Interviewer: The target is a phage protein from Alcaligenaceae: MFSLQEQTAILAHLNVRTERHGDEPAGGADLKISFTTGNGILSEFHPRLRHGLYKAEEAPNQAEMAVGEALTERIYADLIDRVRLKHDLKGAKVLIGFGLGGSSDIQMDPVDVDGFQAELHEGGSVTLTFRVKCHPTGEQVKKLHEVLGNEITISVTPAIEKQGALGLNLEPEAA

The starting design is a 76-residue minibinder: SEELEAELEAAKEEFKELMQQVDEDDEEMLDLQNQFLMLLIEMQEADEEEAKKLIEEMKEILEEMKEVVEERKAQQ

The predicted pose of the binder on its target:
Amino acid sequence: MFSLQEQTAILAHLNVRTERHGDEPAGGADLKISFTTGNGILSEFHPRLRHGLYKAEEAPNQAEMAVGEALTERIYADLIDRVRLKHDLKGAKVLIGFGLGGSSDIQMDPVDVDGFQAELHEGGSVTLTFRVKCHPTGEQVKKLHEVLGNEITISVTPAIEKQGALGLNLEPEAA
Amino acid sequence: SEELEAELEAAKEEFKELMQQVDEDDEEMLDLQNQFLMLLIEMQEADEEEAKKLIEEMKEILEEMKEVVEERKAQQ
């Protein structure tokens, strides 16, 4: 199940819009977050995804493979460069830090996190991109705009963690 | 089985051709791409009976992809 703890990422896009949701006034925003990490993060979305998309480089010495489980070679490089991960975190908690300590941090709870995509790289890294759908204050929008295109830290805590072992919607085809 | 491998390779080739016929950012095609990919991953460890079922599912996805391609052409 996807979660992040103080991950360095890029605030790639900020879209601020006026929305109406019933009777509530809505200053909605979409944040696009992007970071590159090891392909181990694919296992947060589906237990077979990492080994389904990457394999170990074939080595003459099997002992080297036993010491390191580096899945660096892409299996479907000729078919797919980017995968959409159908994962939707409703009611998540998001914390955005700016490197100045806790009082400057932006905490948003609840928010929806979706739009997960992973770009698959040779060598075993992936670039994960996702969208945070939130309702920031005017002051929060100003801070986010000031760091647009730059690094932030981000923590994402899914609501399902409050219930323990329920991960029933991790993949649409897991029947 | 040689027949199942030929069917799988044909499905992969048709997939490549269909993905080239719409915008790379087409949301409906990206969803179908993901479904096809998950079937490919399941094929990696499937026995012969599972493989037959998975290939039938791949063909259904390819038909849905063809419908999307035709819809996009009609909108041009």

Where do they meet?

Designer: The binder's second helix lies across a nonpolar patch formed by the target's Gly52, Leu53, Tyr76, Ile80 and Val83, bordered by His46, Arg48, Arg82, Arg84 and Lys86. Its first helix reaches Leu79 and Ile80. Residues we mention from 46 upward are the target's, and lower ones are the binder's. All structures and binding outcomes here are computer predictions, not measurements.

Interviewer: The first round is E5D+M38F+I41F. What happens?

Designer: Glu5 has no stable contact, Met38 rests on His46, and Ile41 on Gly52 and Leu53. The combination is predicted to improve binding and is kept. Phe38 stays on His46, while Phe41 adds Arg48, Leu49 and Tyr76. Its ring probably covers the patch more fully, though no mutation is tested alone.

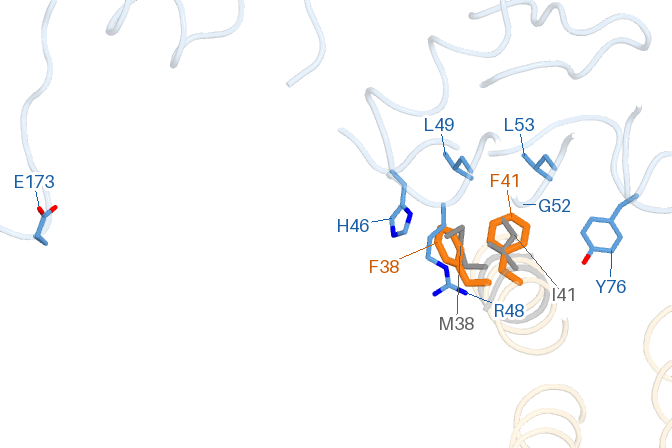
I41F and M38F beside target His46, Arg48, Leu49, Gly52, Leu53 and Tyr76, with old side chains gray, new ones orange and target residues blue. Here and below, any dashes link polar atoms that lie close in one sampled model; the discussion ignores those that don't recur across predictions.

Interviewer: What about K12L+F15I, in the first helix?

Designer: Lys12 and Phe15 both lean on the target's Leu79. Predicted binding is about the same, so neither mutation is kept. Both replacements only graze Leu79, suggesting that close packing there is dispensable.

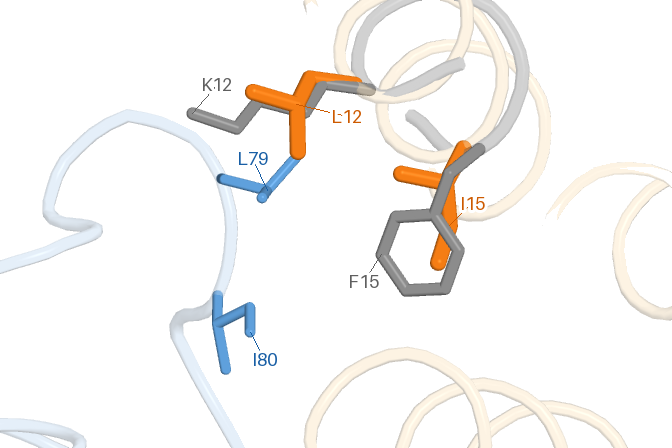
K12L and F15I near target Leu79 and Ile80.

Interviewer: And E24P+E42D?

Designer: Glu24, in the binder's loop, brushes Arg82, and Glu42 now only skims Arg48. The pair is expected to help and joins the best design so far. The shorter Asp42 forms a salt bridge with Arg48, while Pro24 remains at the edge of Arg82. Better charge pairing, a stiffer loop or both could be responsible.

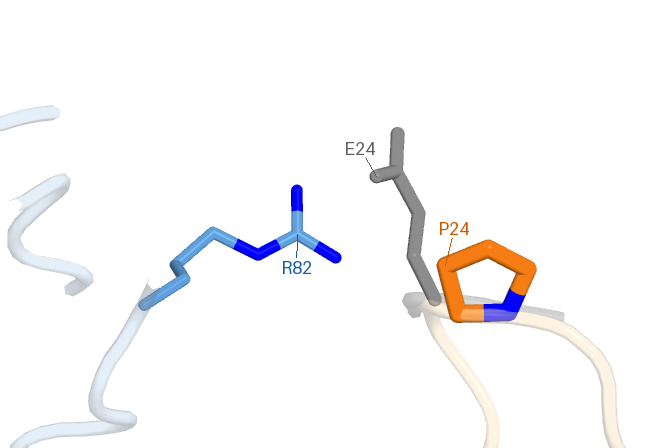
E24P next to target Arg82.

Interviewer: How does F41I+D42E fare?

Designer: Phe41 spans the patch from Arg48 to Tyr76, and Asp42 pairs with Arg48. Reverting both is predicted to impair binding severely. Ile41 holds only Gly52, and Glu42 hardly reaches Arg48, so lost packing and lost charge pairing probably add up.

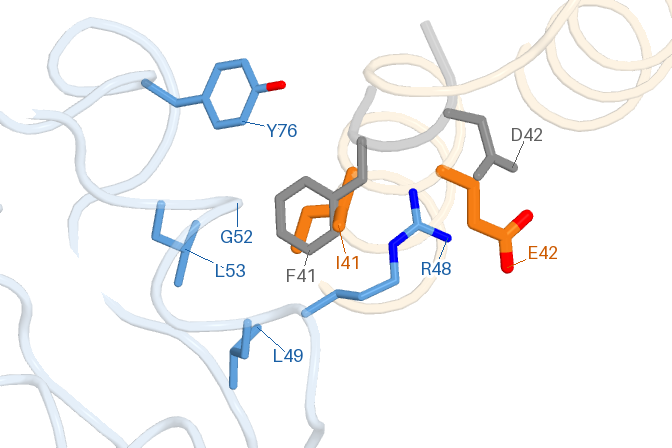
F41I and D42E with target Arg48, Leu49, Gly52, Leu53 and Tyr76.

Interviewer: What does F38E+F41Y do?

Designer: Phe38 sits against His46, a helical turn from Phe41 on its patch. These mutations are expected to hurt badly. Glu38 finds no lasting partner, Tyr41 merely brushes Tyr76, and the binder's Gln44 loses its hydrogen bonds to Tyr76 and the Gly52 backbone. This surface may accommodate an added charge or hydroxyl poorly.

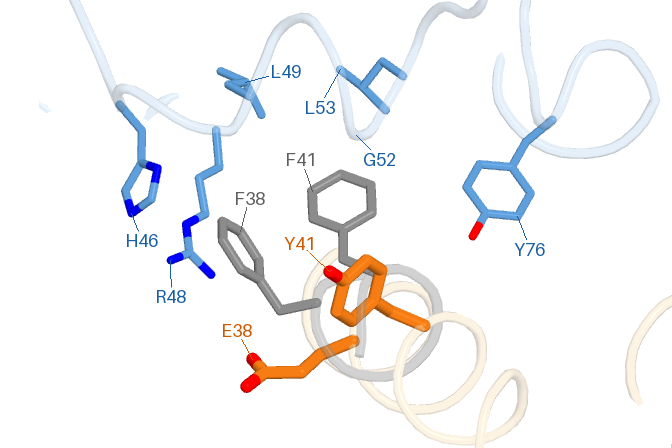
F41Y and F38E with target His46, Arg48, Leu49, Gly52, Leu53 and Tyr76.

Interviewer: And E27V+N34K, earlier in the second helix?

Designer: Glu27 has no stable contact at this stage, and Asn34 lightly touches Arg84 and Lys86. The pair is predicted to impair binding. Val27 grazes Arg84, and Lys34 stays marginally in touch with both basic residues. Repulsion between positive charges is a plausible cause.

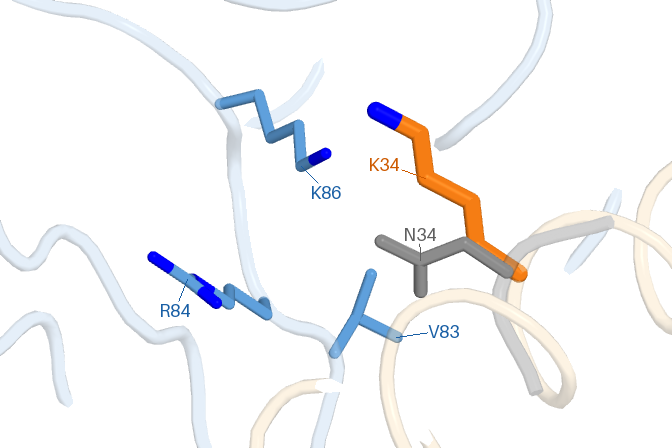
N34K near target Val83, Arg84 and Lys86.

Interviewer: What comes of F38M+F41I?

Designer: The two rings cover His46 and the neighbouring patch. Restoring the starting residues is expected to hurt. Met38 still meets His46, but Ile41 again reaches only Gly52, which points to reduced coverage at position 41 without isolating it.

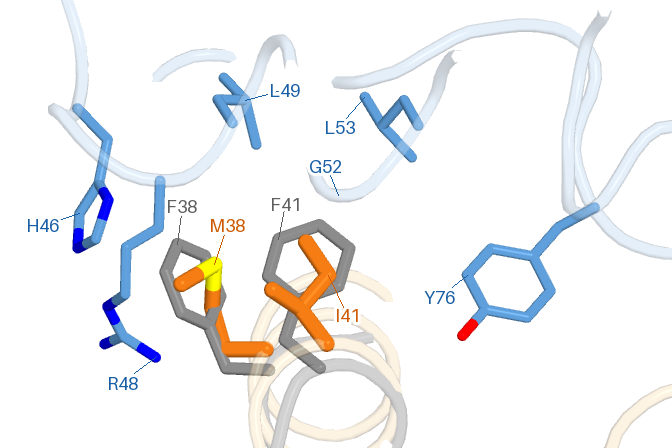
F41I and F38M beside target His46, Arg48, Leu49, Gly52, Leu53 and Tyr76.

Interviewer: How about K16R+L40F?

Designer: Lys16 hydrogen-bonds to the backbone of the target's Asp78, and Leu40 lies against Tyr76. This round is predicted to impair binding greatly. Yet Arg16 adds a salt bridge to Asp78, and both new residues reach Leu79. Gln44 loses its bond to Gly52, perhaps because the bulkier Phe40 shifts the helix, but the contacts don't explain so large a drop.

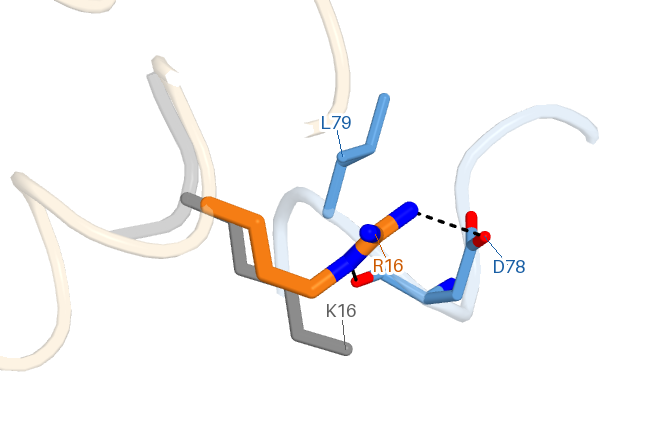
K16R with target Asp78 and Leu79.

Interviewer: What happens with F15V+E27D+F41Q?

Designer: Phe15 touches Leu79, Glu27 lacks a regular partner, and Phe41 fills its patch. Together the mutations are expected to hurt. Val15 retains Leu79, and Asp27 gains bonds to Arg84 and Gln117. Gln41 hydrogen-bonds to the Arg48 backbone but gives up Leu49, Leu53 and Tyr76, while Gln44 loses its hydrogen bonds. The new polar contacts apparently cannot make up for those losses.

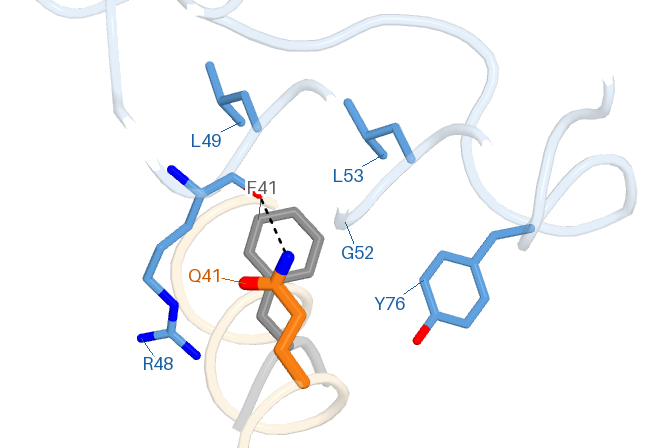
F41Q among target Arg48, Leu49, Gly52, Leu53 and Tyr76.

Interviewer: And N34M+L37K?

Designer: Asn34 skims Arg84 and Lys86, while Leu37 meets Val83 in the middle of the site. The pair is predicted to impair binding sharply. The binder cannot be placed reliably, so its new contacts are unknown. Burying lysine's charge on a nonpolar surface is a likely difficulty.

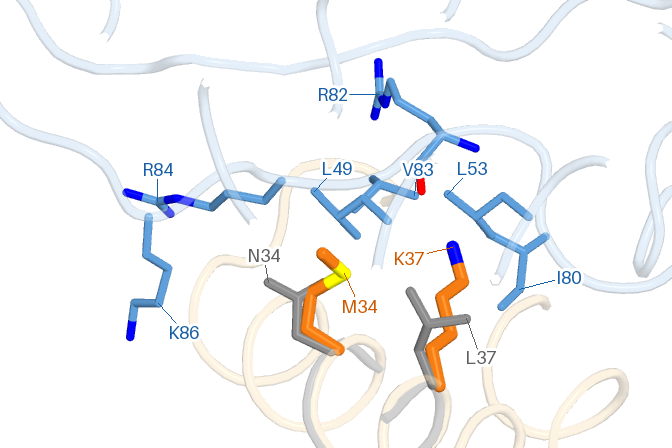
N34M and L37K laid onto the earlier design's pose, near target Leu49, Leu53, Ile80, Val83, Arg84 and Lys86.

Interviewer: What about E27L+D31P?

Designer: Glu27 is unpaired, and Asp31 forms a salt bridge with Lys86. Little change in binding is expected, and the best design so far stands. Neither Leu27 nor Pro31 engages the target consistently, so that peripheral bridge seems expendable.

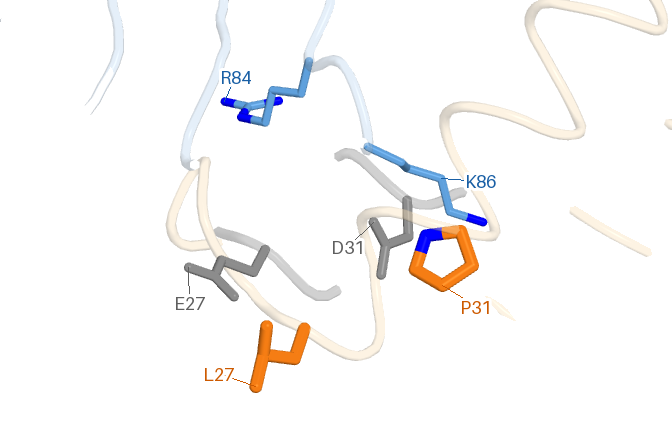
D31P and E27L near target Arg84 and Lys86.

Interviewer: How does L37Q+L40I turn out?

Designer: Leu37 rests on Val83, and Leu40 on Tyr76. Replacing them is expected to hurt a great deal. No trustworthy arrangement of the complex emerges. Glutamine may be too polar here, and isoleucine's branching near the backbone may fit poorly, but their effects cannot be separated.

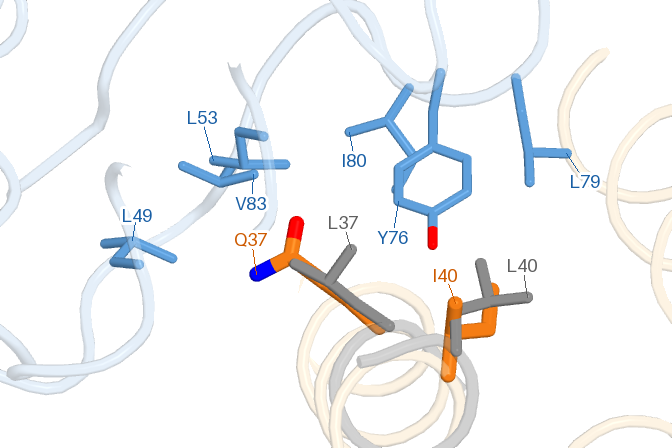
L37Q and L40I with target Leu49, Leu53, Tyr76, Leu79, Ile80 and Val83.

Interviewer: And D25G+L37M+F41V?

Designer: Asp25 in the loop has no persistent contact, Leu37 meets Val83, and Phe41 spans its patch. This set is predicted to impair binding strongly. Met37 adds Leu49, Leu53 and Ile80, but Val41 touches only Gly52. Losing the ring probably matters, and glycine may also loosen the loop.

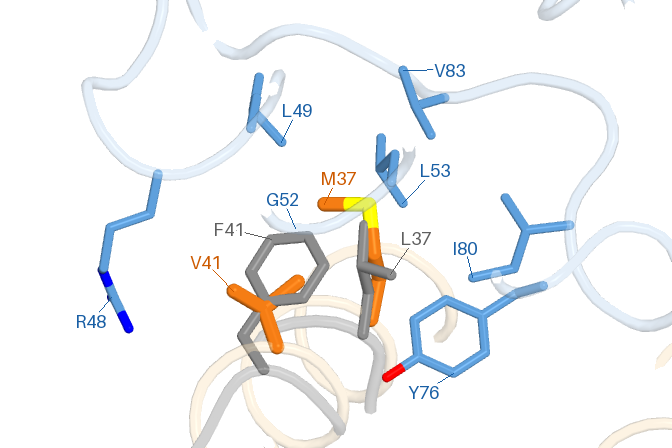
F41V and L37M among target Arg48, Leu49, Gly52, Leu53, Tyr76, Ile80 and Val83.

Interviewer: What does F15W+N34E bring?

Designer: Phe15 lies on Leu79, and Asn34 sits at the fringe of Arg84 and Lys86. Predicted binding hardly moves, so the pair is not adopted. Trp15 extends to Ile80, while Glu34 forms no stable contact despite the nearby positive charges. Position 15 appears tolerant of different nonpolar sizes.

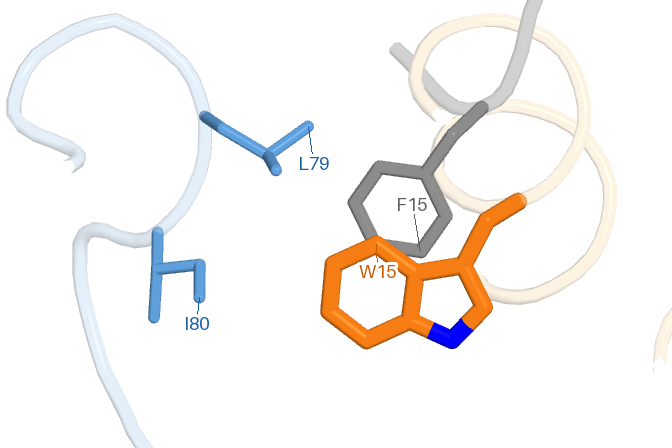
F15W beside target Leu79 and Ile80.

Interviewer: And E27V+Q35E?

Designer: Neither Glu27 nor Gln35 engages the target consistently. These mutations are predicted to improve binding and are kept. Val27 settles against Arg84, Asp31 gains a salt bridge to that arginine, and Phe15 and Gln33 pick up Ile80. Glu35 has no stable partner, though its charge may suit this basic region. E27V also appeared with N34K, so the opposite outcomes suggest that the accompanying mutation matters.

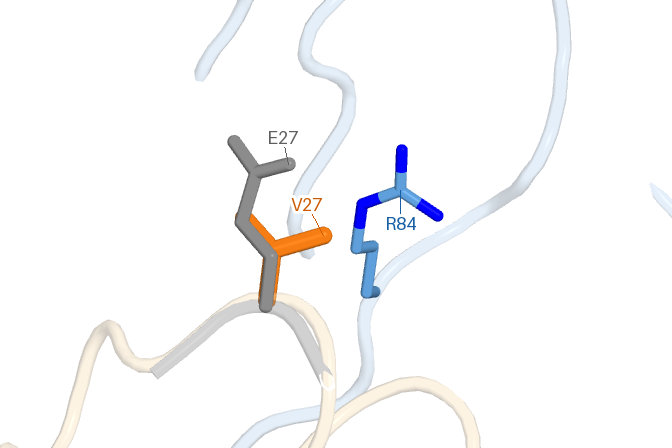
E27V next to target Arg84.

Interviewer: Which design is best overall?

Designer: The one carrying E5D+E24P+E27V+Q35E+M38F+I41F+E42D. It is predicted to bind far better than the start, with a confidently modelled interface. Its sequence is: SEELDAELEAAKEEFKELMQQVDPDDVEMLDLQNEFLFLLFDMQEADEEEAKKLIEEMKEILEEMKEVVEERKAQQ

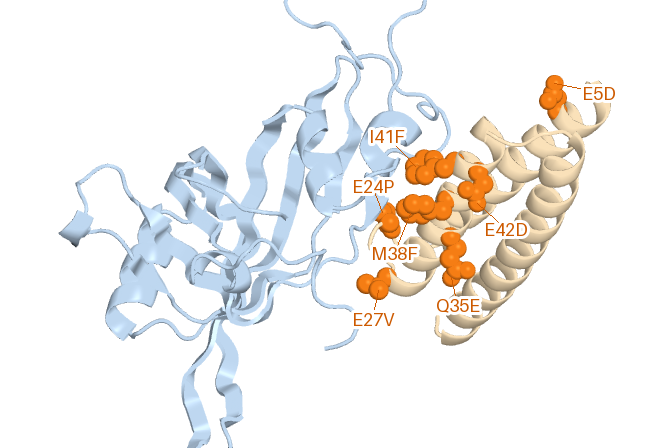
The whole final complex, with the target pale blue, the binder pale orange and side chains that differ from the start as orange spheres.

Interviewer: What does this target want from a binder?

Designer: The predictions favor a nonpolar face on the second helix: phenylalanine at 41 over Leu49, Gly52, Leu53 and Tyr76, phenylalanine at 38 by His46, and leucines at 37 and 40. Every round that replaces Phe41 fares worse, although always alongside other mutations.

Around that core, the favored design has Gln44 hydrogen-bonding to Gly52 and Tyr76, and Gln33 and Asn34 to the backbones of Arg82 and Arg84. Aspartates at 25, 31 and 42 pair with Arg82, Arg84 and Arg48, respectively, and Val27 rests on Arg84. Positions 12 and 15 look more forgiving.

The predictions argue against combinations that put smaller or more polar residues at 41, polar or charged ones at 37 or 38, lysine at 34, or phenylalanine or isoleucine at 40.